Designing a minibinder against HEPN

The target is HEPN from Methanomicrobiales.

Target sequence: MTRAESNLYRARLGRVTEKILFEDLCYDCQQTAEKSLKGLLIALDIESPRTHNIGNLFRLLHNAGVFIPQPVLAGSALTEYAVNTRYPGDYDPVSEEDYENALLMAVEVFSWVRSKLSTLDGRNLYPDS

Starting binder sequence: MDRFARPAISILERRFRRYRRAARSDELTDDDLVDVASSLIGLVDVVIEVYEFLGIDDTALLDDIERVADEVIERYRRRQ

A model of the two together, with the target as the first chain:
């Protein structure tokens, strides 16, 4: 969770200078979600794949019996911000609205994972419980 | 009730628009065509997963993405 907190902290700062693009902040939002979910998979002793796909991480948790609320599942769209592209021609820059939506989703995933990890500390989730 | 669905859909639609603009550029190398096709195919997978998670049945976006991906793949094949 420490690396996920670092990414979320940077994303929350916003564009503190003109050199920071909303695209970079949205990447930090995706990294927050990915690292949070991988941390939860590790805590549950589930093999964590080498993937940036948030949806795949959600499916692993679901298959292990973890209920995931729809506001958290919406964060699967953040997967697209891990895509680094350098095509010729014009790019649509990531807008402030896109950043605000991505930040909201990253916060939802991070907060949910932190809550699940706290539940593991207070309750034994072993199969015989 | 799906206030989280609209932001997610917006992200996916904006990413498609970006890839579609790139796909229609006149100055793509063969490597660019492969990269754009890979991005579009990857976007299909993400849209399928997000729509499944959120219970969205509309396939219009998926159909559009697949059509553009096919166009890029055909351009690449003809240049070989």
């Amino acid at each position: 969770m420490t690396r996920a907190e670092s990414n979320l902290y940077r994303a929350r700062l916003g564009r503190v200078t003109e050199k920071i693009l909303f695209e970079d902040l949205c990447y930090d939002c995706q990294q927050t979600a990915e690292k949070s979910l991988k941390g939860l998979l590790i805590a549950l002793d589930i093999e964590s794949p080498r993937t940036h796909n948030i949806g795949n991480l959600f499916r692993l948790l679901h298959n292990a019996g973890v209920f995931i609320p729809q506001p958290v599942l919406a964060g699967s769209a953040l997967t697209e911000y891990a895509v680094n592209t350098r095509y010729p021609g014009d790019y649509d820059p990531v807008s402030e609205e896109d950043y605000e939506n991505a930040l909201l989703m990253a916060v939802e995933v991070f907060s949910w994972v932190r809550s699940k990890l706290s539940t593991l500390d207070g309750r034994n989730l072993y199969p015989d419980s | 009730m799906d206030r989280f669905a609209r932001p997610a859909i917006s992200i996916l639609e904006r990413r498609f628009r970006r890839y579609r603009r790139a796909a229609r550029s006149d100055e793509l190398t063969d490597d660019d065509l492969v990269d754009v096709a890979s991005s579009l195919i990857g976007l299909v997978d993400v849209v399928i997963e997000v729509y499944e998670f959120l219970g969205i049945d509309d396939t219009a976006l998926l159909d559009d993405i697949e059509r553009v991906a096919d166009e890029v793949i055909e351009r690449y094949r003809r240049r070989q």

All structures here are computed, and each outcome reflects a prediction about the interface, not a measured affinity.

Round 1. Q: L54, in the binder's second helix, rests against target A74. What does L54R do? A: It comes out far behind in the prediction, and the starting design remains the running best. The variant cannot be placed reliably on the target. A long, charged side chain probably suits the small nonpolar surface of A74 poorly.

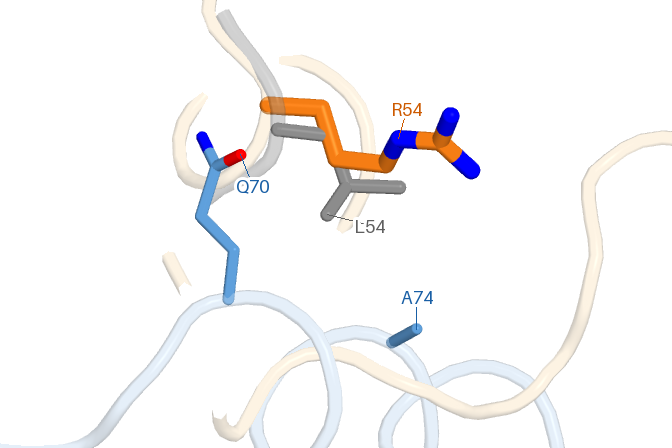
L54R near target Q70 and A74, overlaid on the earlier pose, with the old side chain gray, the new one orange and target residues blue. In every panel, a dashed line is a polar contact in that particular model; a bond that most other predictions lack is treated as absent in the text.

Round 2. Q: In the same helix, L43 lies against target E80, and V50 against target S76 and A77. How does L43W+V50A fare? A: Computed binding drops sharply, with no dependable binding position, and the pair is discarded. Tryptophan may crowd the interface, or alanine may leave a gap, but the effects cannot be separated.

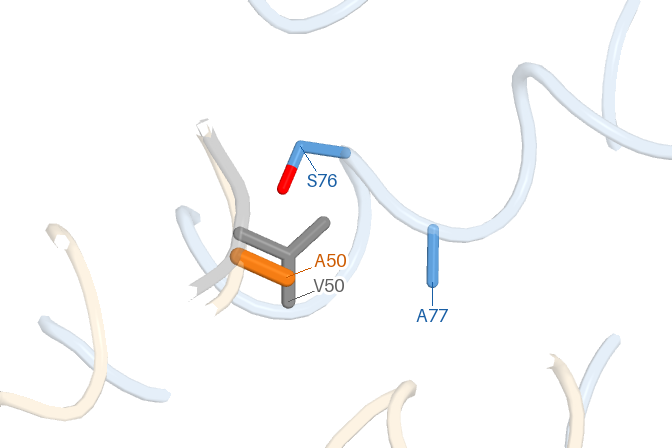
V50A with target S76 and A77, overlaid on the earlier pose.

Round 3. Q: A22, in the binder's first helix, touches target Y87. What follows from A22I? A: The mutation is predicted to be neutral and is not kept. Isoleucine still meets Y87 and also reaches target D90, while binder L28 loses target P88 and binder R18 loses its salt bridge to target E23. There seems to be room here for a larger side chain, but no net reward.

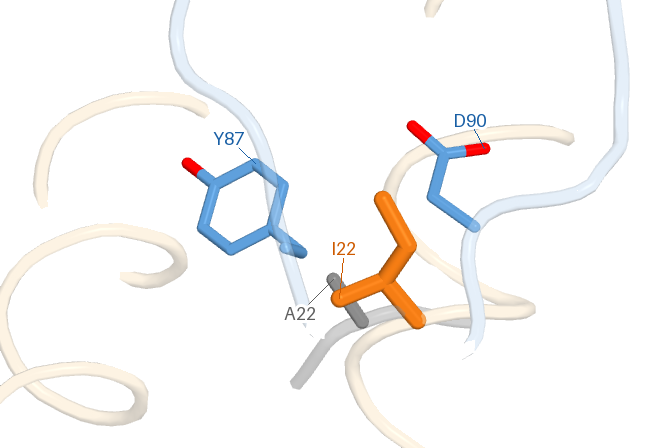
A22I with target Y87 and D90.

Round 4. Q: Binder L43 contacts target E80, and binder L54 contacts target A74. What happens with L43I+L54R? A: The pair is expected to reduce affinity greatly and is set aside. No trustworthy complex emerges. L54R did the same alone, so this round says little about isoleucine at position 43.

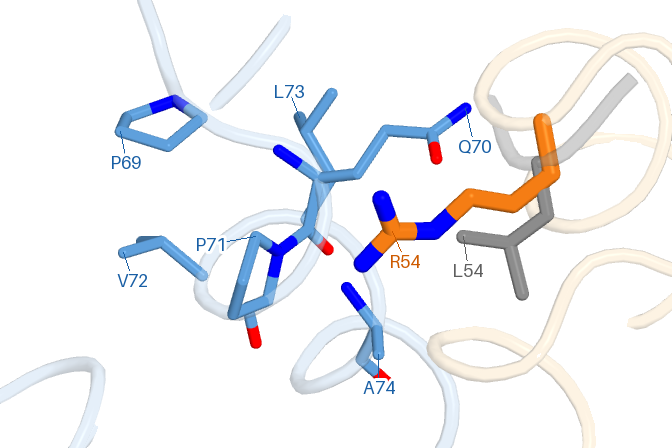
L54R with target P69 through A74, overlaid on the earlier pose.

Round 5. Q: Binder Y19 hydrogen-bonds to target E80 and leans on target Y87. Binder E49 hydrogen-bonds to target N53, touches G55 and forms a salt bridge with R59. E66, in the third helix, has no lasting target contact. What about Y19R+E49Q+E66R? A: The set is predicted to be strongly deleterious and is dropped. The binder's placement becomes uncertain, so contacts cannot identify the cause. All three mutations shift its charge in the positive direction, and one replaces the ring beside Y87 with a charged group.

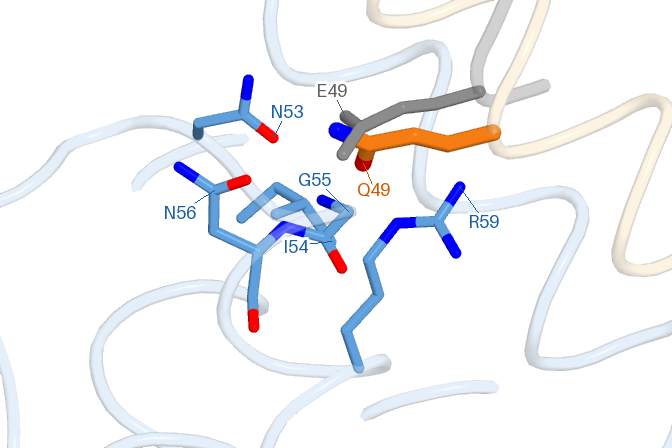
E49Q with target N53, I54, G55, N56 and R59, overlaid on the earlier pose.

Round 6. Q: P7, in the binder's first helix, touches target N101, while binder V50 sits against target S76 and A77. What is the effect of P7A+V50T? A: Computed binding goes up, and this becomes the running best. A7 reaches target M105 as well as N101, T50 hydrogen-bonds to S76, and binder R3 now meets target L104. Removing proline may make the helix more regular, and threonine keeps valine's shape while offering serine a hydroxyl partner. Either could account for the gain.

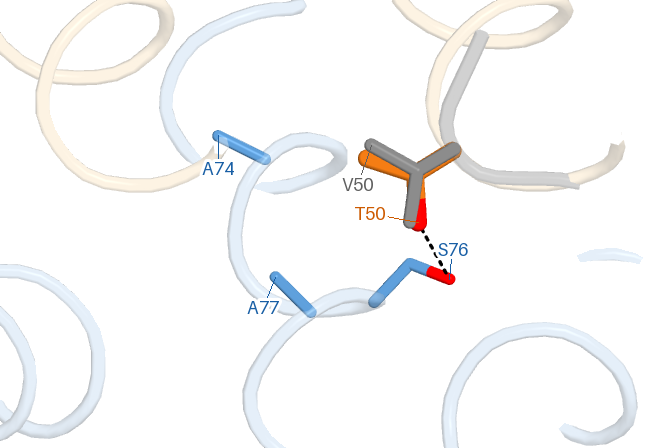
V50T with target A74, S76 and A77.

Round 7. Q: Binder R14 forms a salt bridge with target D98, and binder Y19 contacts target E80 and Y87. How does R14K+Y19L compare? A: It comes out ahead in the prediction, and both mutations are carried forward. K14 pairs with target D92 as well as D98 and hydrogen-bonds to the backbone of target P93. L19 stays against Y87 without the bond to E80. Lysine may fit this acidic corner well, and the tyrosine hydroxyl appears dispensable in this combination.

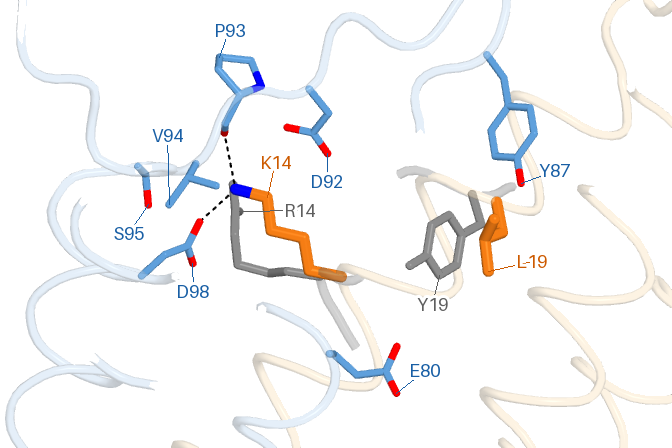
R14K and Y19L with target E80, Y87, D92, P93, V94, S95 and D98.

Round 8. Q: Binder E49 now lies against target G55 and R59, making a salt bridge with the latter. What does E49Q do alone? A: It is expected to enhance affinity and joins the running best. Q49 keeps touching G55 and R59 and trades the salt bridge for hydrogen bonds to target N53 and N56. An amide can both donate and accept, which plausibly suits these asparagines. In hindsight, the loss in round 5 more likely involved Y19R or E66R, though the background differed.

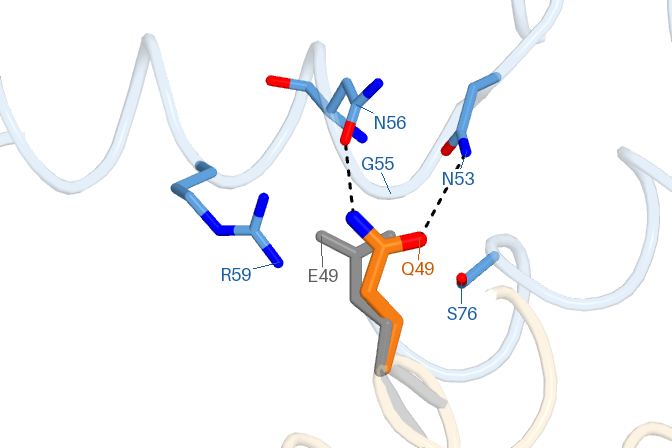
E49Q with target N53, G55, N56, R59 and S76.

Round 9. Q: In the binder's first helix, A7 touches target N101 and M105, and L12 touches target A77. What comes of A7K+L12Q? A: The prediction puts it far behind, with no reliable docking arrangement, so neither mutation stays. Both put polar groups against largely nonpolar surface, and lysine also needs much more room than alanine. Either could be responsible.

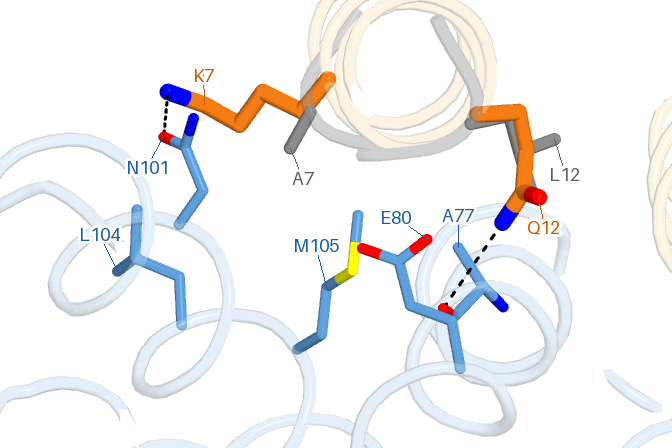
A7K and L12Q with target A77, E80, N101, L104 and M105.

Round 10. Q: Binder V46 rests on target T79 and E80, and binder L54 on target A74. What does V46I+L54K do? A: Computed binding falls steeply and the position of the binder is left unresolved. The running best stands. Lysine repeats the positive charge that arginine brought to position 54, making it the likelier cause, although crowding by I46 cannot be excluded.

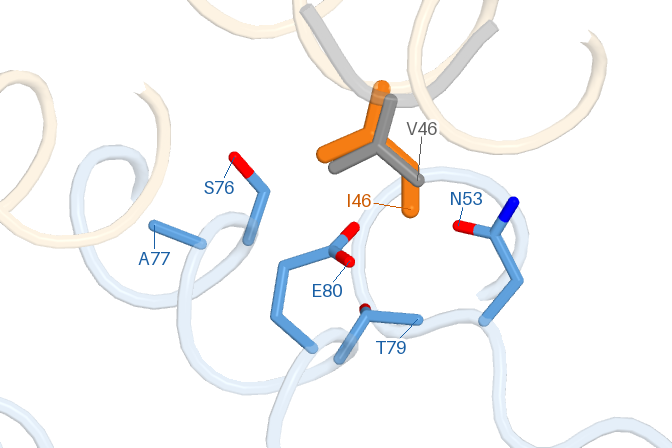
V46I with target N53, S76, A77, T79 and E80.

Round 11. Q: Binder R15 forms a salt bridge with target E80 and touches V83. L28, in the loop after the first helix, touches target P88. How does R15L+L28Y fare? A: It is predicted to be deleterious and is not kept. L15 touches E80 but cannot pair with its charge. Y28 meets target Y87 and P88 and hydrogen-bonds to the P88 backbone, while binder I11 loses target A77. The missing salt bridge may outweigh the new loop contacts, though neither mutation is tested alone.

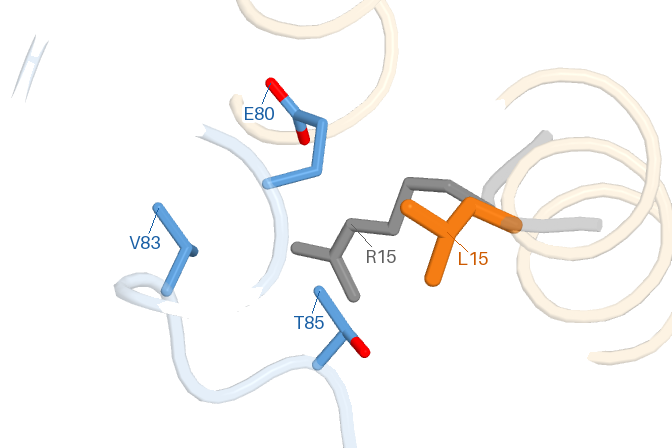
R15L with target E80, V83 and T85.

Round 12. Q: A8, in the binder's first helix, touches target A74, and binder L43 touches target E80. What is the result of A8V+L43F? A: A large reduction in affinity is expected, and the pair is dropped. V8 adds contacts with target A77 and M105, and F43 still meets E80, but binder A7 loses M105 and binder L12 loses A77. The extra bulk may wedge neighbouring residues away from the target.

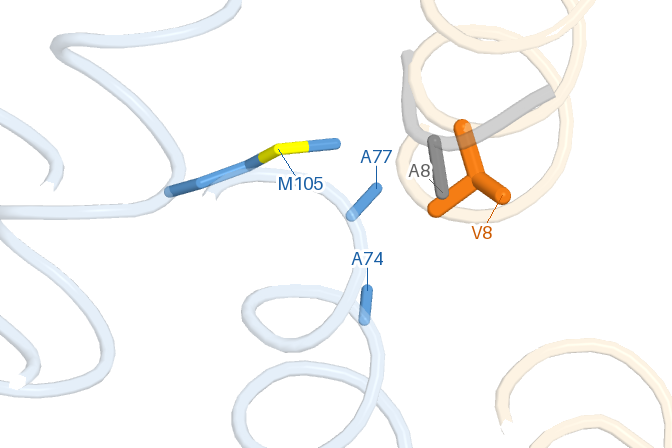
A8V with target A74, A77 and M105.

Round 13. Q: Binder S10 only grazes target N101. Binder F53 nestles among target G55, F58, L73 and S76, and its backbone hydrogen-bonds to Q70. What about S10R+F53Y? A: Computed binding is essentially unchanged, so the running best stays. R10 forms salt bridges with target E97 and D98. Y53 keeps the ring's contacts and adds hydrogen bonding to the target backbone at G55 and R59, while binder R21 loses its salt bridge to target D92. The new polar contacts may only repay the cost of shedding water.

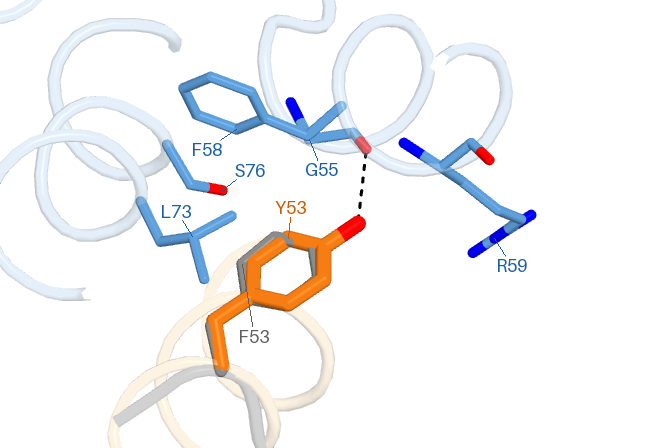
F53Y with target G55, F58, R59, L73 and S76.

Round 14. Q: E27, in the binder's loop, touches target P88, and S39, in its second helix, hydrogen-bonds to target Y87. What does E27Q+S39A change? A: The pair is predicted to be neutral and is not adopted. Q27 and A39 retain only faint contact with their respective partners. This suggests that neither the charge at 27 nor the serine's hydrogen bond contributes much.

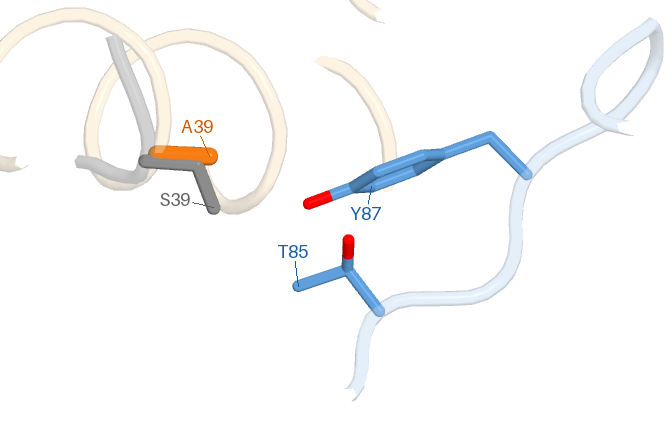
S39A with target T85 and Y87.

Round 15. Q: Binder R21 forms a salt bridge with target D92. Binder Q49 hydrogen-bonds to target N53 and N56 and touches G55 and R59. How does R21K+Q49S compare? A: It comes out level in the prediction, and neither mutation is carried forward. K21 preserves the salt bridge, while S49 gives up the asparagines and hydrogen-bonds to R59. Position 49 seems to accommodate more than one uncharged polar side chain.

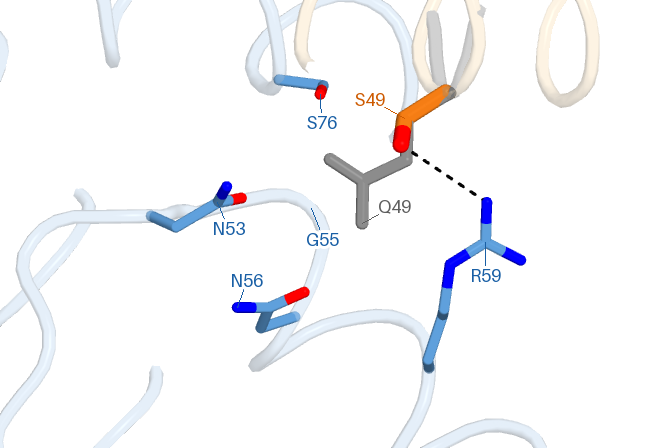
Q49S with target N53, G55, N56, R59 and S76.

Round 16. Q: Binder S39 hydrogen-bonds to target Y87, and binder V46 lies against target T79 and E80. What follows from S39D+V46T? A: The pair is predicted to be beneficial and becomes the running best. D39 hydrogen-bonds to target T85 as well as Y87, and T46 hydrogen-bonds to E80 while staying against it. Both appear to give polar target groups a suitable partner, threonine with little change of shape. Their separate contributions are unknown.

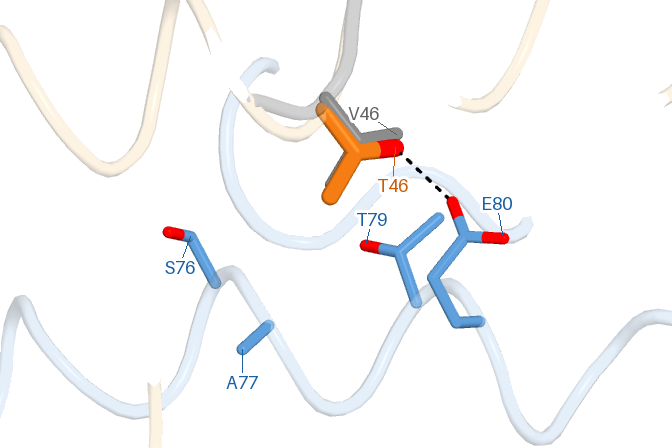
V46T with target S76, A77, T79 and E80.

Round 17. Q: F4, near the binder's N-terminus, lies against target P71, L104 and E108. What does F4Y do? A: No appreciable change in affinity is expected, and phenylalanine stays. Y4 keeps these contacts and adds a hydrogen bond to E108. The ring probably does the useful work, with the hydroxyl gaining little over its interaction with water.

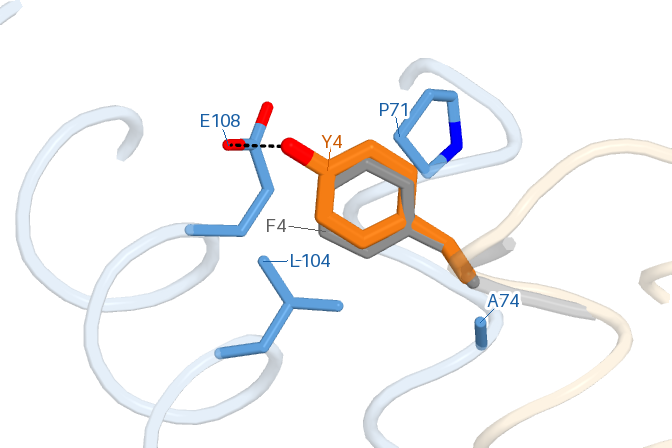
F4Y with target P71, A74, L104 and E108.

Round 18. Q: Binder E27 touches target P88, and binder D39 hydrogen-bonds to target T85 and Y87. How does E27L+D39L fare? A: Computed binding goes down, and the running best is retained. L27 just brushes target P88 and G89. L39 meets target V83 and Y87 without hydrogen bonding, and the backbone hydrogen bonds linking binder D35 and V36 to Y87 disappear. Alanine was tolerated at 39, so leucine's bulk may matter alongside the loss of aspartate. E27L could also contribute.

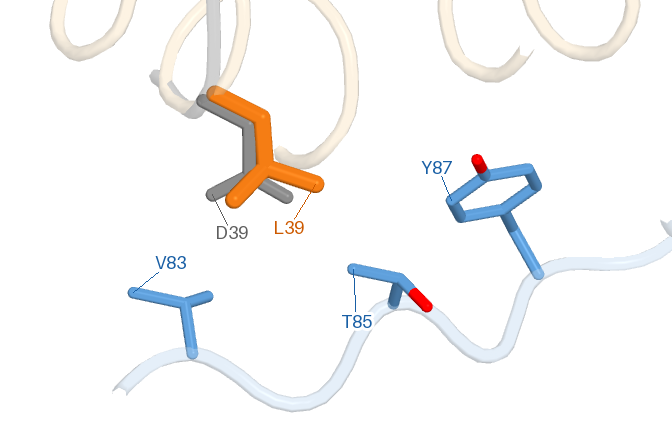
D39L with target V83, T85 and Y87.

Round 19. Q: Binder I11 rests against target A77, Y81 and M105. Binder R18 forms a salt bridge with target D90 and hydrogen-bonds to the D92 backbone, but lies near the like-charged target R86. Binder D35 touches target Y87 and makes a backbone hydrogen bond with it. What about I11V+R18Q+D35S? A: The set comes out ahead in the prediction and is kept. V11 holds the same partners, Q18 keeps the D92 backbone bond without the D90 salt bridge, and S35 adds a hydrogen bond to Y87. Binder S10 also bonds to target N101. Relief of repulsion from R86 and a closer fit around Y87 are both plausible, but no mutation is isolated.

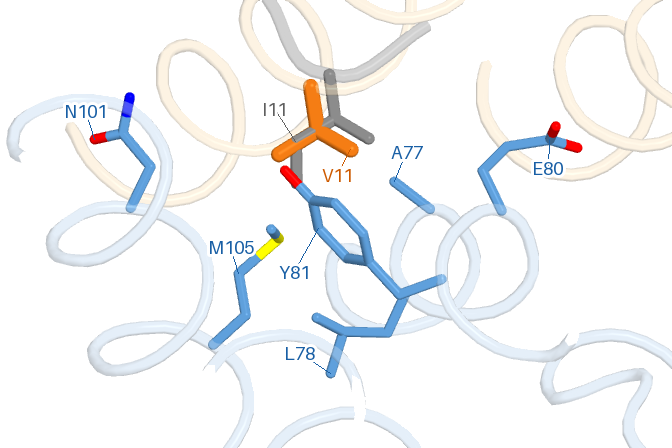
I11V with target A77, L78, E80, Y81, N101 and M105.

The design from round 19 is the overall best, far ahead of the start in the prediction and with a confidently modelled interface. It carries P7A+I11V+R14K+R18Q+Y19L+D35S+S39D+V46T+E49Q+V50T.

Final binder sequence: MDRFARAAISVLEKRFRQLRRAARSDELTDDDLVSVASDLIGLVDTVIQTYEFLGIDDTALLDDIERVADEVIERYRRRQ

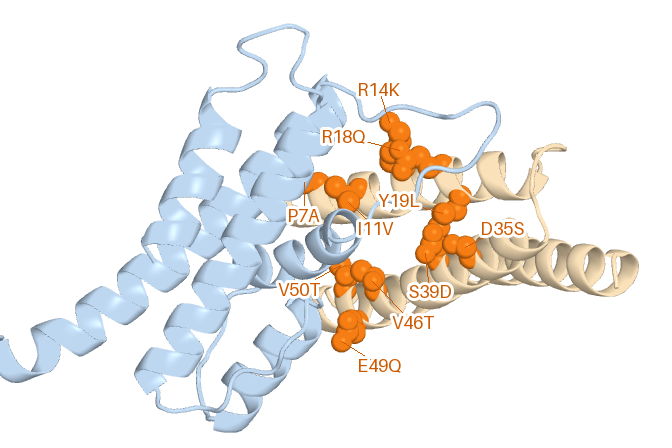
The final complex, with the target pale blue, the binder pale orange and side chains that differ from the start as orange spheres.

What does this target want from a binder? The predictions favor a closely fitted nonpolar patch: aromatic rings at binder position 4, by target P71 and L104, and at 53, by target F58 and L73; alanines at 7 and 8; and aliphatic side chains at 11, 12 and 54, covering target A74, A77, Y81 and M105. Leucine is favored at 43, beside target E80, although its replacements were only tried with other mutations.

Around that patch, the predictions favor matched polar partners: lysine at binder position 14 for target D92 and D98, arginine at 15 and threonine at 46 for target E80, threonine at 50 for target S76, and an uncharged polar residue at 49 near target N53, N56 and R59. Target Y87 and P88 form another anchor, held by binder A22, L28, D32, S35, V36 and D39, with neutral Q18 at nearby target D92. Most of these preferences come from combined mutations.

The clearest thing to avoid is positive charge at binder position 54. The predictions also caution against long or polar replacements at 7 and 12, added bulk at 8 and 43, and leucine at 15 or 39. Extra hydrogen bonds or salt bridges from positions 4, 10 and 53 bring no evident computed gain.